# Side-chain replacements in a minibinder against Endodeoxyribonuclease I

A lone tryptophan, set in a loop, is the most distinctive residue of this site on Endodeoxyribonuclease I. The rest of the site is also mostly loop. Binding and structures are predicted by computation throughout, and nothing here comes from an assay.

Target sequence: MRTINEIIIHCSATPEGRDYSAKDIDRWHRARGWSKIGYHYVIRLNGDIEIGRSLAEIGAHCQGRNAHSIGVCYIGGLAADGKTPKDTRTMAQKQALLKLLRSLKKQFPEAHILGHRDTSPDLNHNGKVDKAEWVKACPSFDAEVEYKDI

Starting minibinder: RKISEEELSELLRQYLEYLKKNDPKAYKSFSSEDEERFSKALRDFLSSYSEYAYVEVRLDGPNLRFYMYDSNGRLAGEAIMNVRDVINYGYDPQ

The two are predicted to dock like this:
């Protein structure tokens, strides 16, 4: 098994209430030039956990971080307007994320759980990645804080 | 570990032969820029496994397979990445 230091949470950046599958994301990623879906897990609106890449496969979800990370993507992350970042996680998705992340933490106890936006540079050197420093809003909630105690 | 120019050239040759047989359109469009991206990315990925005593790289069809060995010479890990993803530097989803 490759060394895993990070579990990075993403959203699909899709409007609230619209569901998509791992197969849909696979189609989108192939169309953009990648070999297949870049995430390891996809969390559907109803909480179903779908498998993307195997954990032995290096992902394609976070430039500079893929070699030692697991990519977890929940469907959603934008308001109904399809533009405004929003924490659109359903109750079922929140429960599925907790279940999955607890299981992954048992396998990789030293792995740090963080959101895609938490990988942005700390430009003002205050030891935190502040909102002004975000390269993107993904996953539209503070995953590092929410999952700190897992 | 550093990869030699000879090892890099051989991996690239094998990949181009794979493309010629299995994806002729991709073979015809494979540029010198793609070769440079492949070389740079592979060096970068090998350096990211510096905690292992040795990393072996082999091509298996369209995929690079990494075999990581500990200081006792035992297989301690494996990783797989498709060459197209190596060339594209990964993906930053929305």
């Amino acid at each position: 098994m490759r060394t895993i230091n990070e579990i990075i949470i993403h959203c699909s950046a899709t409007p609230e209430g619209r569901d998509y599958s791992a197969k849909d994301i696979d189609r989108w990623h192939r169309a953009r030039g990648w070999s297949k879906i870049g995430y390891h897990y996809v969390i559907r609106l109803n909480g179903d956990i779908e498998i993307g890449r195997s954990l032995a496969e290096i992902g394609a979800h976070c430039q500079g971080r893929n070699a030692h990370s697991i990519g977890v993507c929940y469907i959603g992350g934008l308001a109904a307007d399809g533009k405004t970042p929003k924490d659109t996680r359903t109750m079922a998705q929140k429960q599925a994320l907790l279940k999955l992340l607890r299981s992954l933490k048992k396998q990789f106890p030293e792995a740090h759980i963080l959101g895609h936006r938490d990988t942005s540079p700390d430009l003002n050197h205050n030891g935190k990645v502040d909102k002004a420093e975000w390269v993107k809003a993904c996953p539209s909630f503070d995953a590092e804080v929410e999952y700190k105690d897992i | 570990r550093k990869i030699s120019e000879e090892e890099l050239s051989e991996l690239l040759r094998q990949y181009l032969e794979y493309l010629k047989k299995n994806d002729p359109k991709a073979y015809k469009s494979f540029s010198s820029e793609d070769e440079e991206r492949f070389s740079k990315a592979l060096r970068d990925f090998l350096s990211s496994y510096s905690e292992y005593a040795y990393v072996e790289v082999r091509l298996d069809g369209p995929n690079l397979r990494f075999y990581m060995y500990d200081s006792n010479g035992r297989l301690a890990g494996e990783a797989i990445m498709n060459v197209r993803d190596v060339i594209n530097y990964g993906y930053d989803p929305q």

The binder's strand 3 pairs with the target backbone at R2, A56 and I58. Its helix 3 meets target I58, A67 and H68, while helix 4 lies near the tryptophan, W34. Each candidate is compared with the parent sequence, the best design up to that point. All replacements are in the binder.

## Y49Q and D85G

Y49, in helix 3, rests against target H68. D85, in helix 4, hydrogen-bonds to the backbone and side chain of target S35 and forms a salt bridge with R53. The pair is predicted to be strongly deleterious, and no reliable complex emerges. Losing either the aromatic ring or the carboxylate could be responsible.

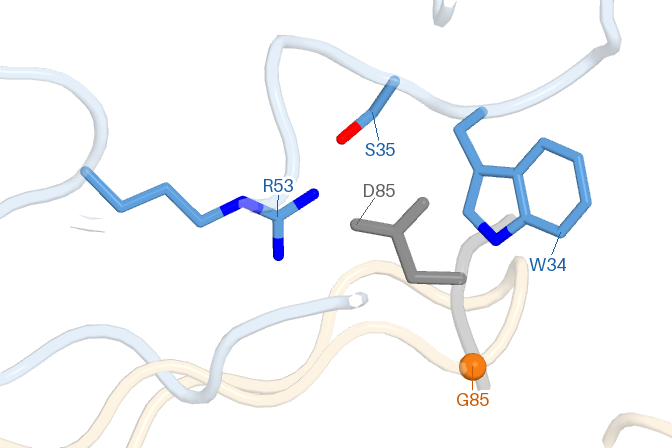
D85G is drawn on the parent pose near target W34, S35 and R53, with the old side chain gray, the new one orange and target residues blue. In every panel, a dashed line is a polar contact in that particular model; the description keeps to bonds found in a majority of the models.

## S48D and M81I

S48, in helix 3, hydrogen-bonds through its backbone to target H68, and M81, in strand 3, contacts target I58. Predicted binding is essentially unchanged. Both contacts persist, plausibly because one needs only backbone and isoleucine remains hydrophobic enough for the other. Binder D92 and P93 reach target Q63 and W34, while E51 loses its bond to target T3.

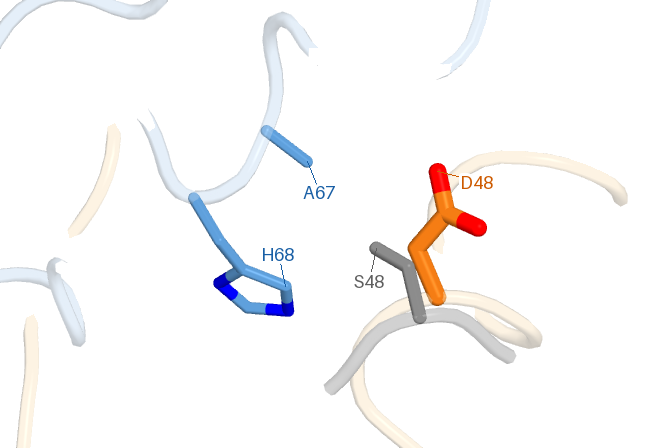
S48D is shown with target A67 and H68.

## D85I and Q94T

D85 engages target S35 and R53, whereas the terminal Q94 has no stable partner. Predicted binding is much weaker, with no dependable pose. Isoleucine offers neither charge nor side-chain hydrogen bonds, making D85I the likelier cause.

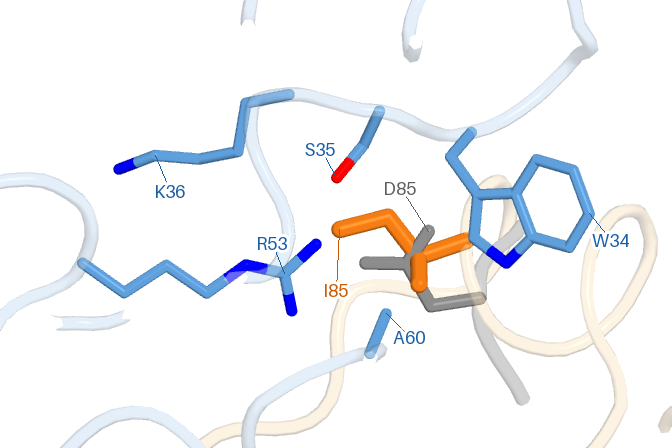
D85I is drawn on the parent pose near target W34, S35, K36, R53 and A60.

## A76G and G90A

A76, in strand 3, grazes target M1, and G90, in the terminal loop, makes no lasting contact. The replacements are predicted to be neutral. G76 still grazes M1 and A90 just reaches target Q63, so both appear peripheral. Binder E51 and I80 lose contacts with target T3 and E57 at no evident cost.

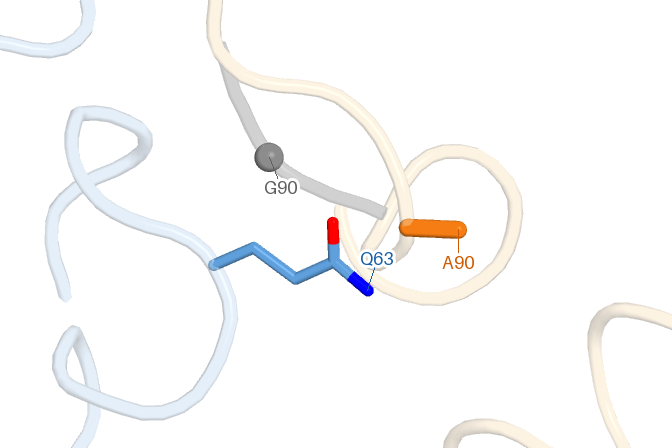
G90A is shown near target Q63, with the old binder overlaid on the new pose.

## A76L and D85E

A76 lies at the edge of target M1, and D85 bonds to target S35 and R53. This candidate is computed to be unfavorable, and its placement is uncertain. Glutamate keeps the charge but may reach too far to satisfy both partners. The bulkier L76 could also contribute.

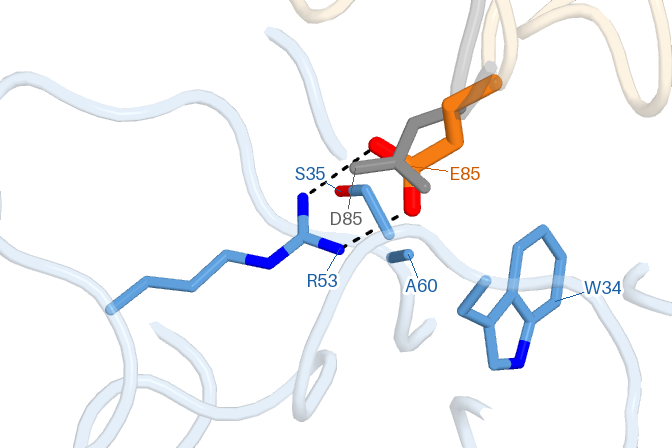
D85E is shown with target W34, S35, R53 and A60.

## D85N and Y91S

D85 pairs with target S35 and R53, while Y91, in the terminal loop, has no regular partner. Together the replacements are predicted to weaken binding greatly, leaving no credible pose. Asparagine matches aspartate in size but is uncharged, which suggests that the salt bridge matters, although Y91S is not excluded.

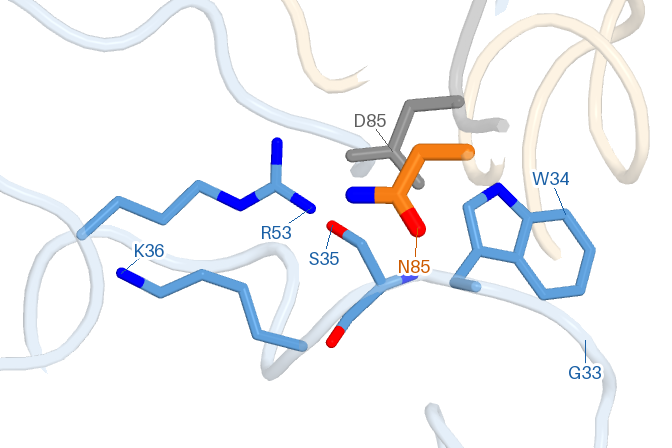
D85N is drawn on the parent pose near target G33, W34, S35, K36 and R53.

## E78I and P93T

E78, in strand 3, pairs backbone to backbone with target R2, and P93, in the terminal loop, has no persistent contact. The predicted effect is neutral. I78 keeps the pairing, which needs no particular side chain. T93 nestles against target H29, Y39 and H61, hydrogen-bonding to Y39 and the H61 backbone. Why this brings no gain is unclear.

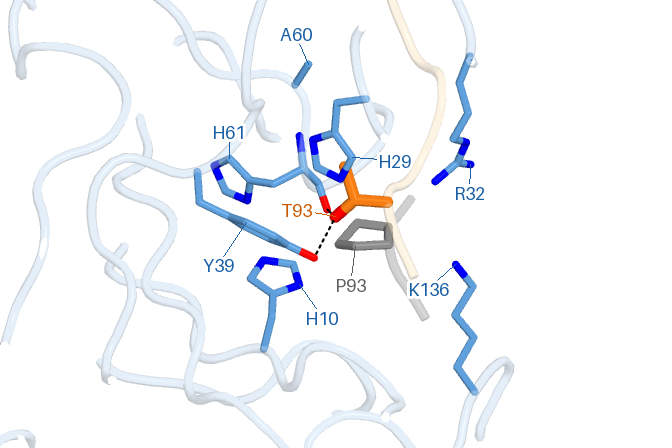
P93T is shown with target residues including H29, Y39 and H61.

## Y52N and G90N

Y52, in the loop after helix 3, brushes target M1 and T3, and G90 has no steady partner. The candidate is predicted to be strongly beneficial and becomes the parent sequence. N52 makes no stable contact and N90 only skims target Q63. Binder F45 gains contact with target H68, and E51 loses its bond to T3. These small shifts do not explain the gain, and neither replacement can be credited alone.

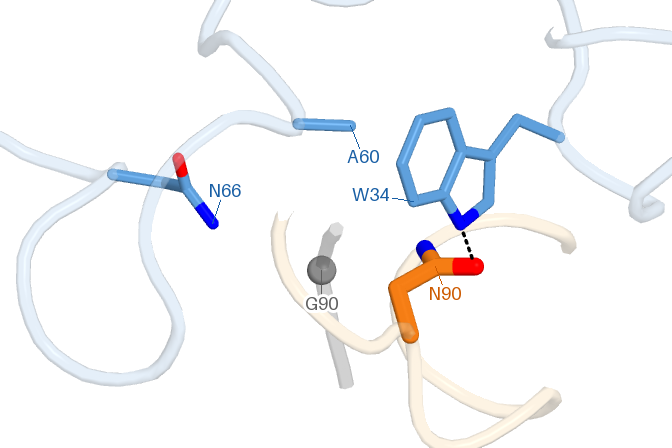
G90N is shown with target W34, A60 and N66.

## F45I and N52Y

F45, in helix 3, lies against target I58 and H68, while N52 has no stable contact. Predicted binding is much stronger, and this candidate becomes the parent sequence, retaining N90.

The pose shifts. I45 only grazes I58, and the restored Y52 hydrogen-bonds to target T3. Binder Y49 now contacts target I58 and A67 and bonds to the A67 backbone, while S48 leaves target H68 and A76 loses a backbone bond to M1. The smaller residue at 45 may make room for Y49, though its effect is not separated from that of Y52.

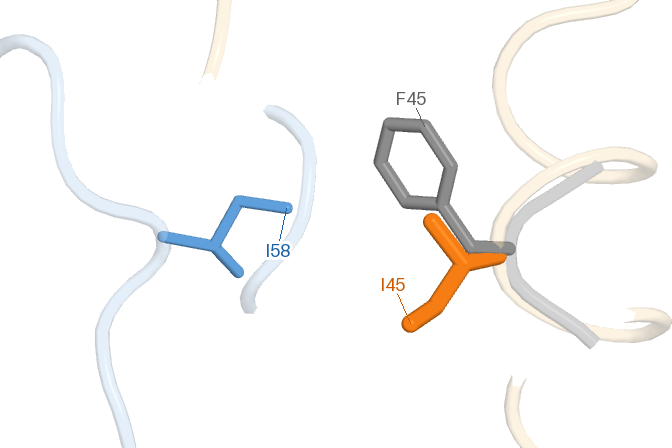
F45I is shown near target I58, with the old binder overlaid on the new pose.

## M81V and N88W

M81 contacts target I58. N88, in helix 4, hydrogen-bonds to the backbone of target G33 and leans on W34. The pair is computed to be highly unfavorable, and no trustworthy pose results. Tryptophan may be too large for the space beside W34, or valine too short to cover I58.

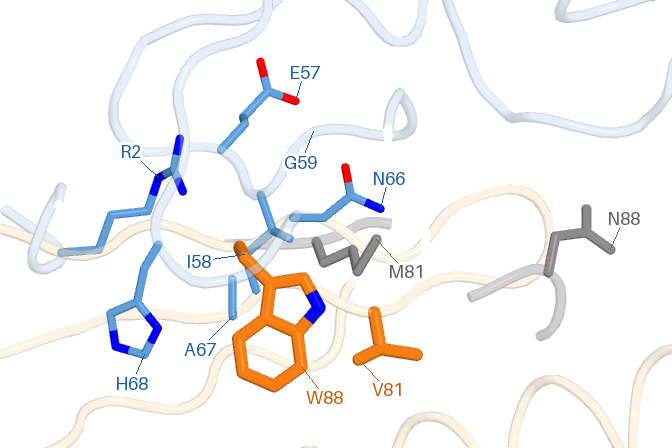
N88W and M81V are drawn on the parent pose with target residues including E57, I58 and G59.

## Y52R and M68F

Y52 hydrogen-bonds to target T3, and M68, in strand 2, rests on target R2. These replacements are predicted to weaken binding. R52 bonds to the target M1 backbone instead, and F68 stays on R2. Binder S48 regains its bond to target H68, but Y49 leaves I58. Poorer seating of helix 3 may be the cost.

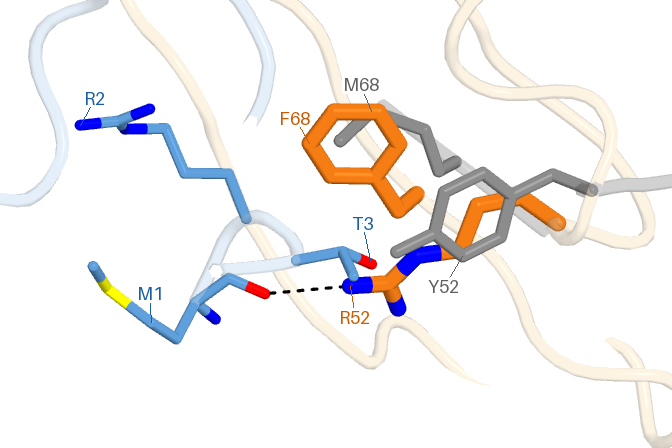
Y52R and M68F are shown with target M1, R2 and T3.

## Y49W and N82Q

Y49 covers target I58, A67 and H68 and bonds to the A67 backbone. N82, in strand 3, touches target S35. Predicted binding is weaker. Both new residues keep the packing, but W49 lacks the hydrogen bond. Binder Y52 gains a bond to the target T3 backbone, F66 leaves I58, and D85 approaches the like-charged target E57. The missing tyrosine hydroxyl and this repulsion are plausible causes.

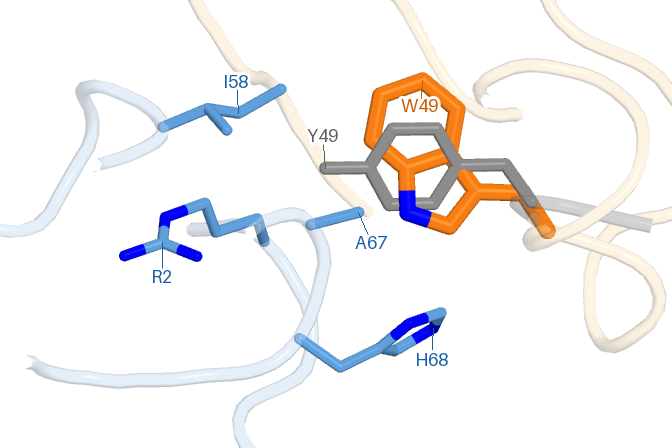
Y49W is shown with target R2, I58, A67 and H68.

## Y52W and E78D

Y52 bonds to target T3, and E78 pairs with the backbone of target R2. The candidate is predicted to be neutral. W52 only brushes target M1 and T3, while D78 keeps the pairing and adds a bond to the M1 backbone. Binder M68 leaves R2, but E51 bonds to T3 and S48 to H68, so gains may offset losses.

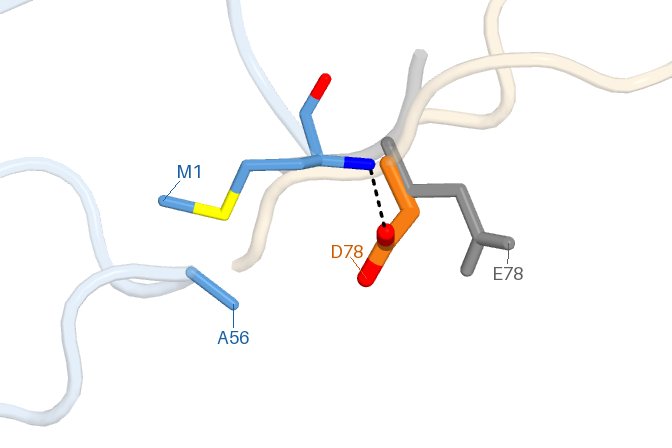
E78D is shown with target M1 and A56.

## M81I and D85H

M81 contacts target I58. D85 bonds to target S35 and R53 and, in this parent, also touches W34. The combination is predicted to be severely deleterious, with no well-defined complex. Since M81I was tolerated in an earlier candidate, the likelier cause is histidine, which is bulkier than aspartate and offers R53 no negative charge.

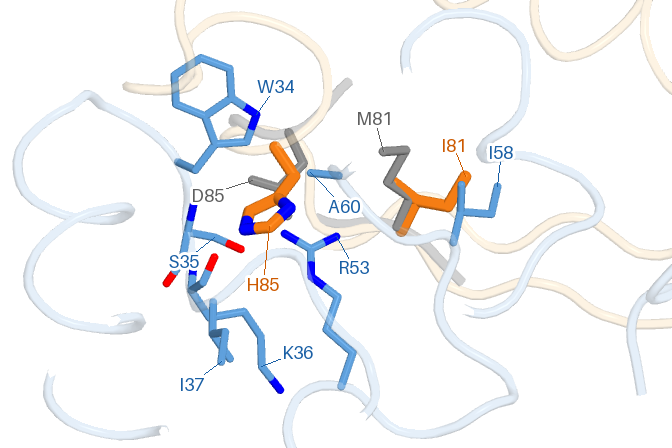
D85H and M81I are drawn on the parent pose with target residues including S35, R53 and I58.

## D85T and P93A

D85 engages target W34, S35 and R53. P93 now sits against target H29, W34 and A60, with a backbone bond to R32. Predicted binding is far weaker, and the pose is unresolved. Threonine cannot form the salt bridge, and alanine offers less surface than proline, so both may contribute.

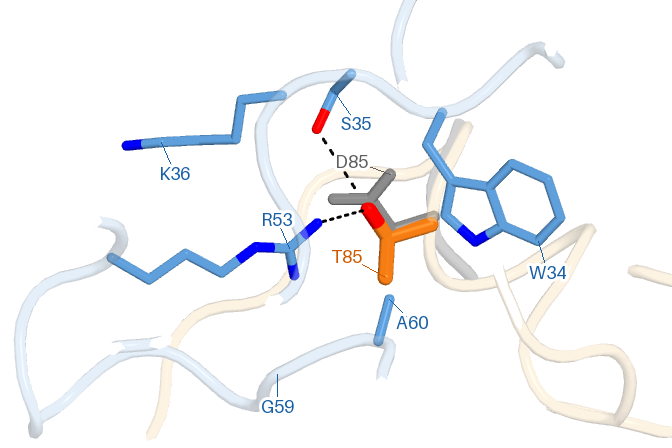
D85T is shown with target W34, S35, K36, R53, G59 and A60.

## D92H and P93R

In the terminal loop, D92 lies against target C62 and Q63 and bonds to their backbone, while P93 contacts H29, R32, W34 and A60. The result is computed to be unfavorable. H92 touches W34 and Q63 without those bonds, R93 bonds only to the R32 backbone, and binder Y91 leaves W34. The larger side chains probably unseat the loop.

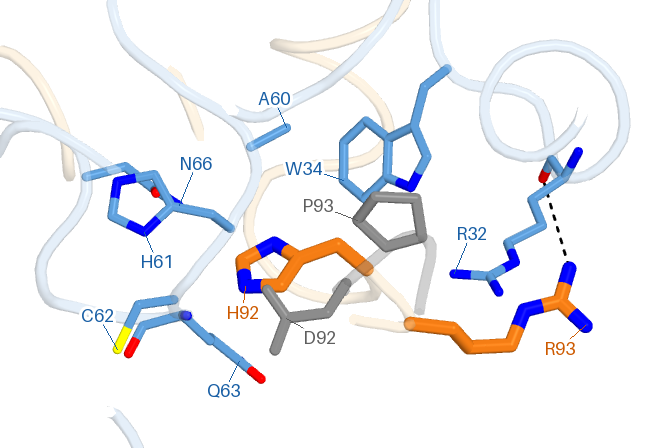
D92H and P93R are shown with target residues including R32, W34, C62 and Q63.

## M68G and Y91W

M68 rests on target R2, and Y91 on target W34. The replacements are predicted to be deleterious. W91 stays on W34, but G68 has no lasting contact. Binder Y49 loses target I58 and A67, although E51 gains T3 and P93 gains H61. Glycine may loosen strand 2 and the support it gives the interface.

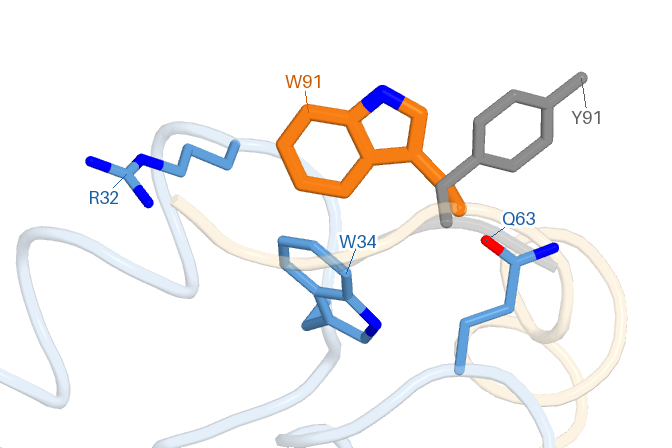
Y91W is shown with target R32, W34 and Q63.

## Y49I and E51Q

Y49 spans target I58, A67 and H68, and E51, in the adjoining loop, hydrogen-bonds to H68. The pair is predicted to weaken binding sharply. I49 scarcely reaches A67, and Q51 bonds to target T3 instead. Isoleucine probably cannot match the reach and hydroxyl of tyrosine, though E51Q may share the cost.

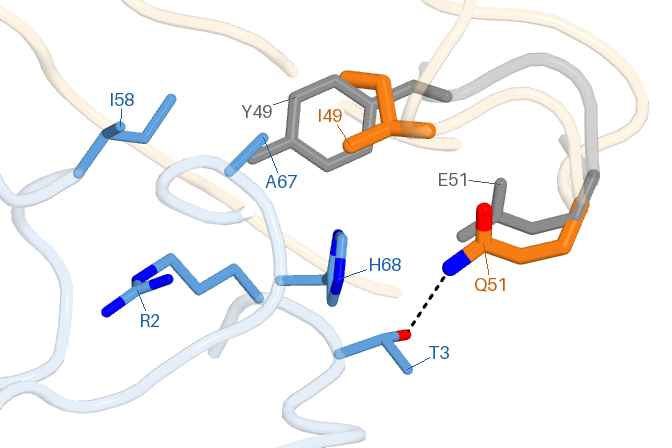
Y49I and E51Q are shown with target R2, T3, I58, A67 and H68.

## The resulting design

The best design is the F45I and N52Y candidate. Because position 52 returns to tyrosine, it differs from the start only by F45I and G90N. Its predicted binding is much stronger than that of the start, and its interface is modelled with confidence.

Final sequence: RKISEEELSELLRQYLEYLKKNDPKAYKSFSSEDEERFSKALRDILSSYSEYAYVEVRLDGPNLRFYMYDSNGRLAGEAIMNVRDVINYNYDPQ

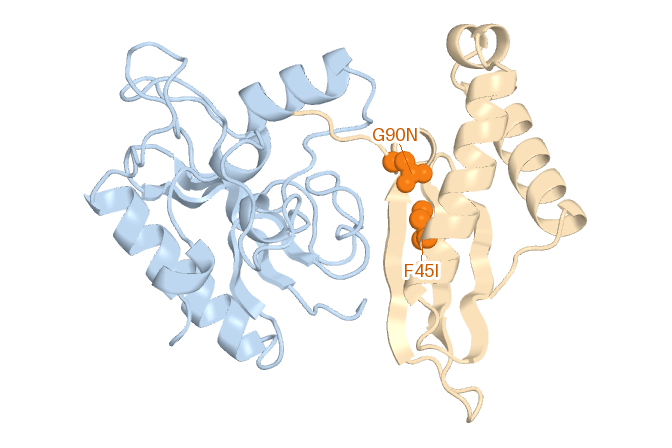
The final complex is shown with the target pale blue, the binder pale orange and the side chains that differ from the start as orange spheres.

## What the predictions favor

The clearest preference is for aspartate at binder position 85, a short, negative side chain that serves both target S35 and R53. Every candidate replacing it is computed to be unfavorable, even with glutamate or asparagine, although each also carries a second replacement.

Around target I58, the predictions favor tyrosine at binder position 49, which combines packing with a bond to the target A67 backbone. It is accompanied by isoleucine at 45 and hydrophobic F66 and M81. Strand 3 pairs with the target through the backbone of binder residues 78 and 80, and the side chain at 78 appears flexible in identity.

Around target W34, the favored binder keeps N88, Y91 and P93, with N90 and D92 bonding to the target's C62 and Q63 loop. The predictions argue against losing the aspartate at 85 or the tyrosine at 49 and, more tentatively, against bulky residues at 88, 92 and 93 or glycine at 68.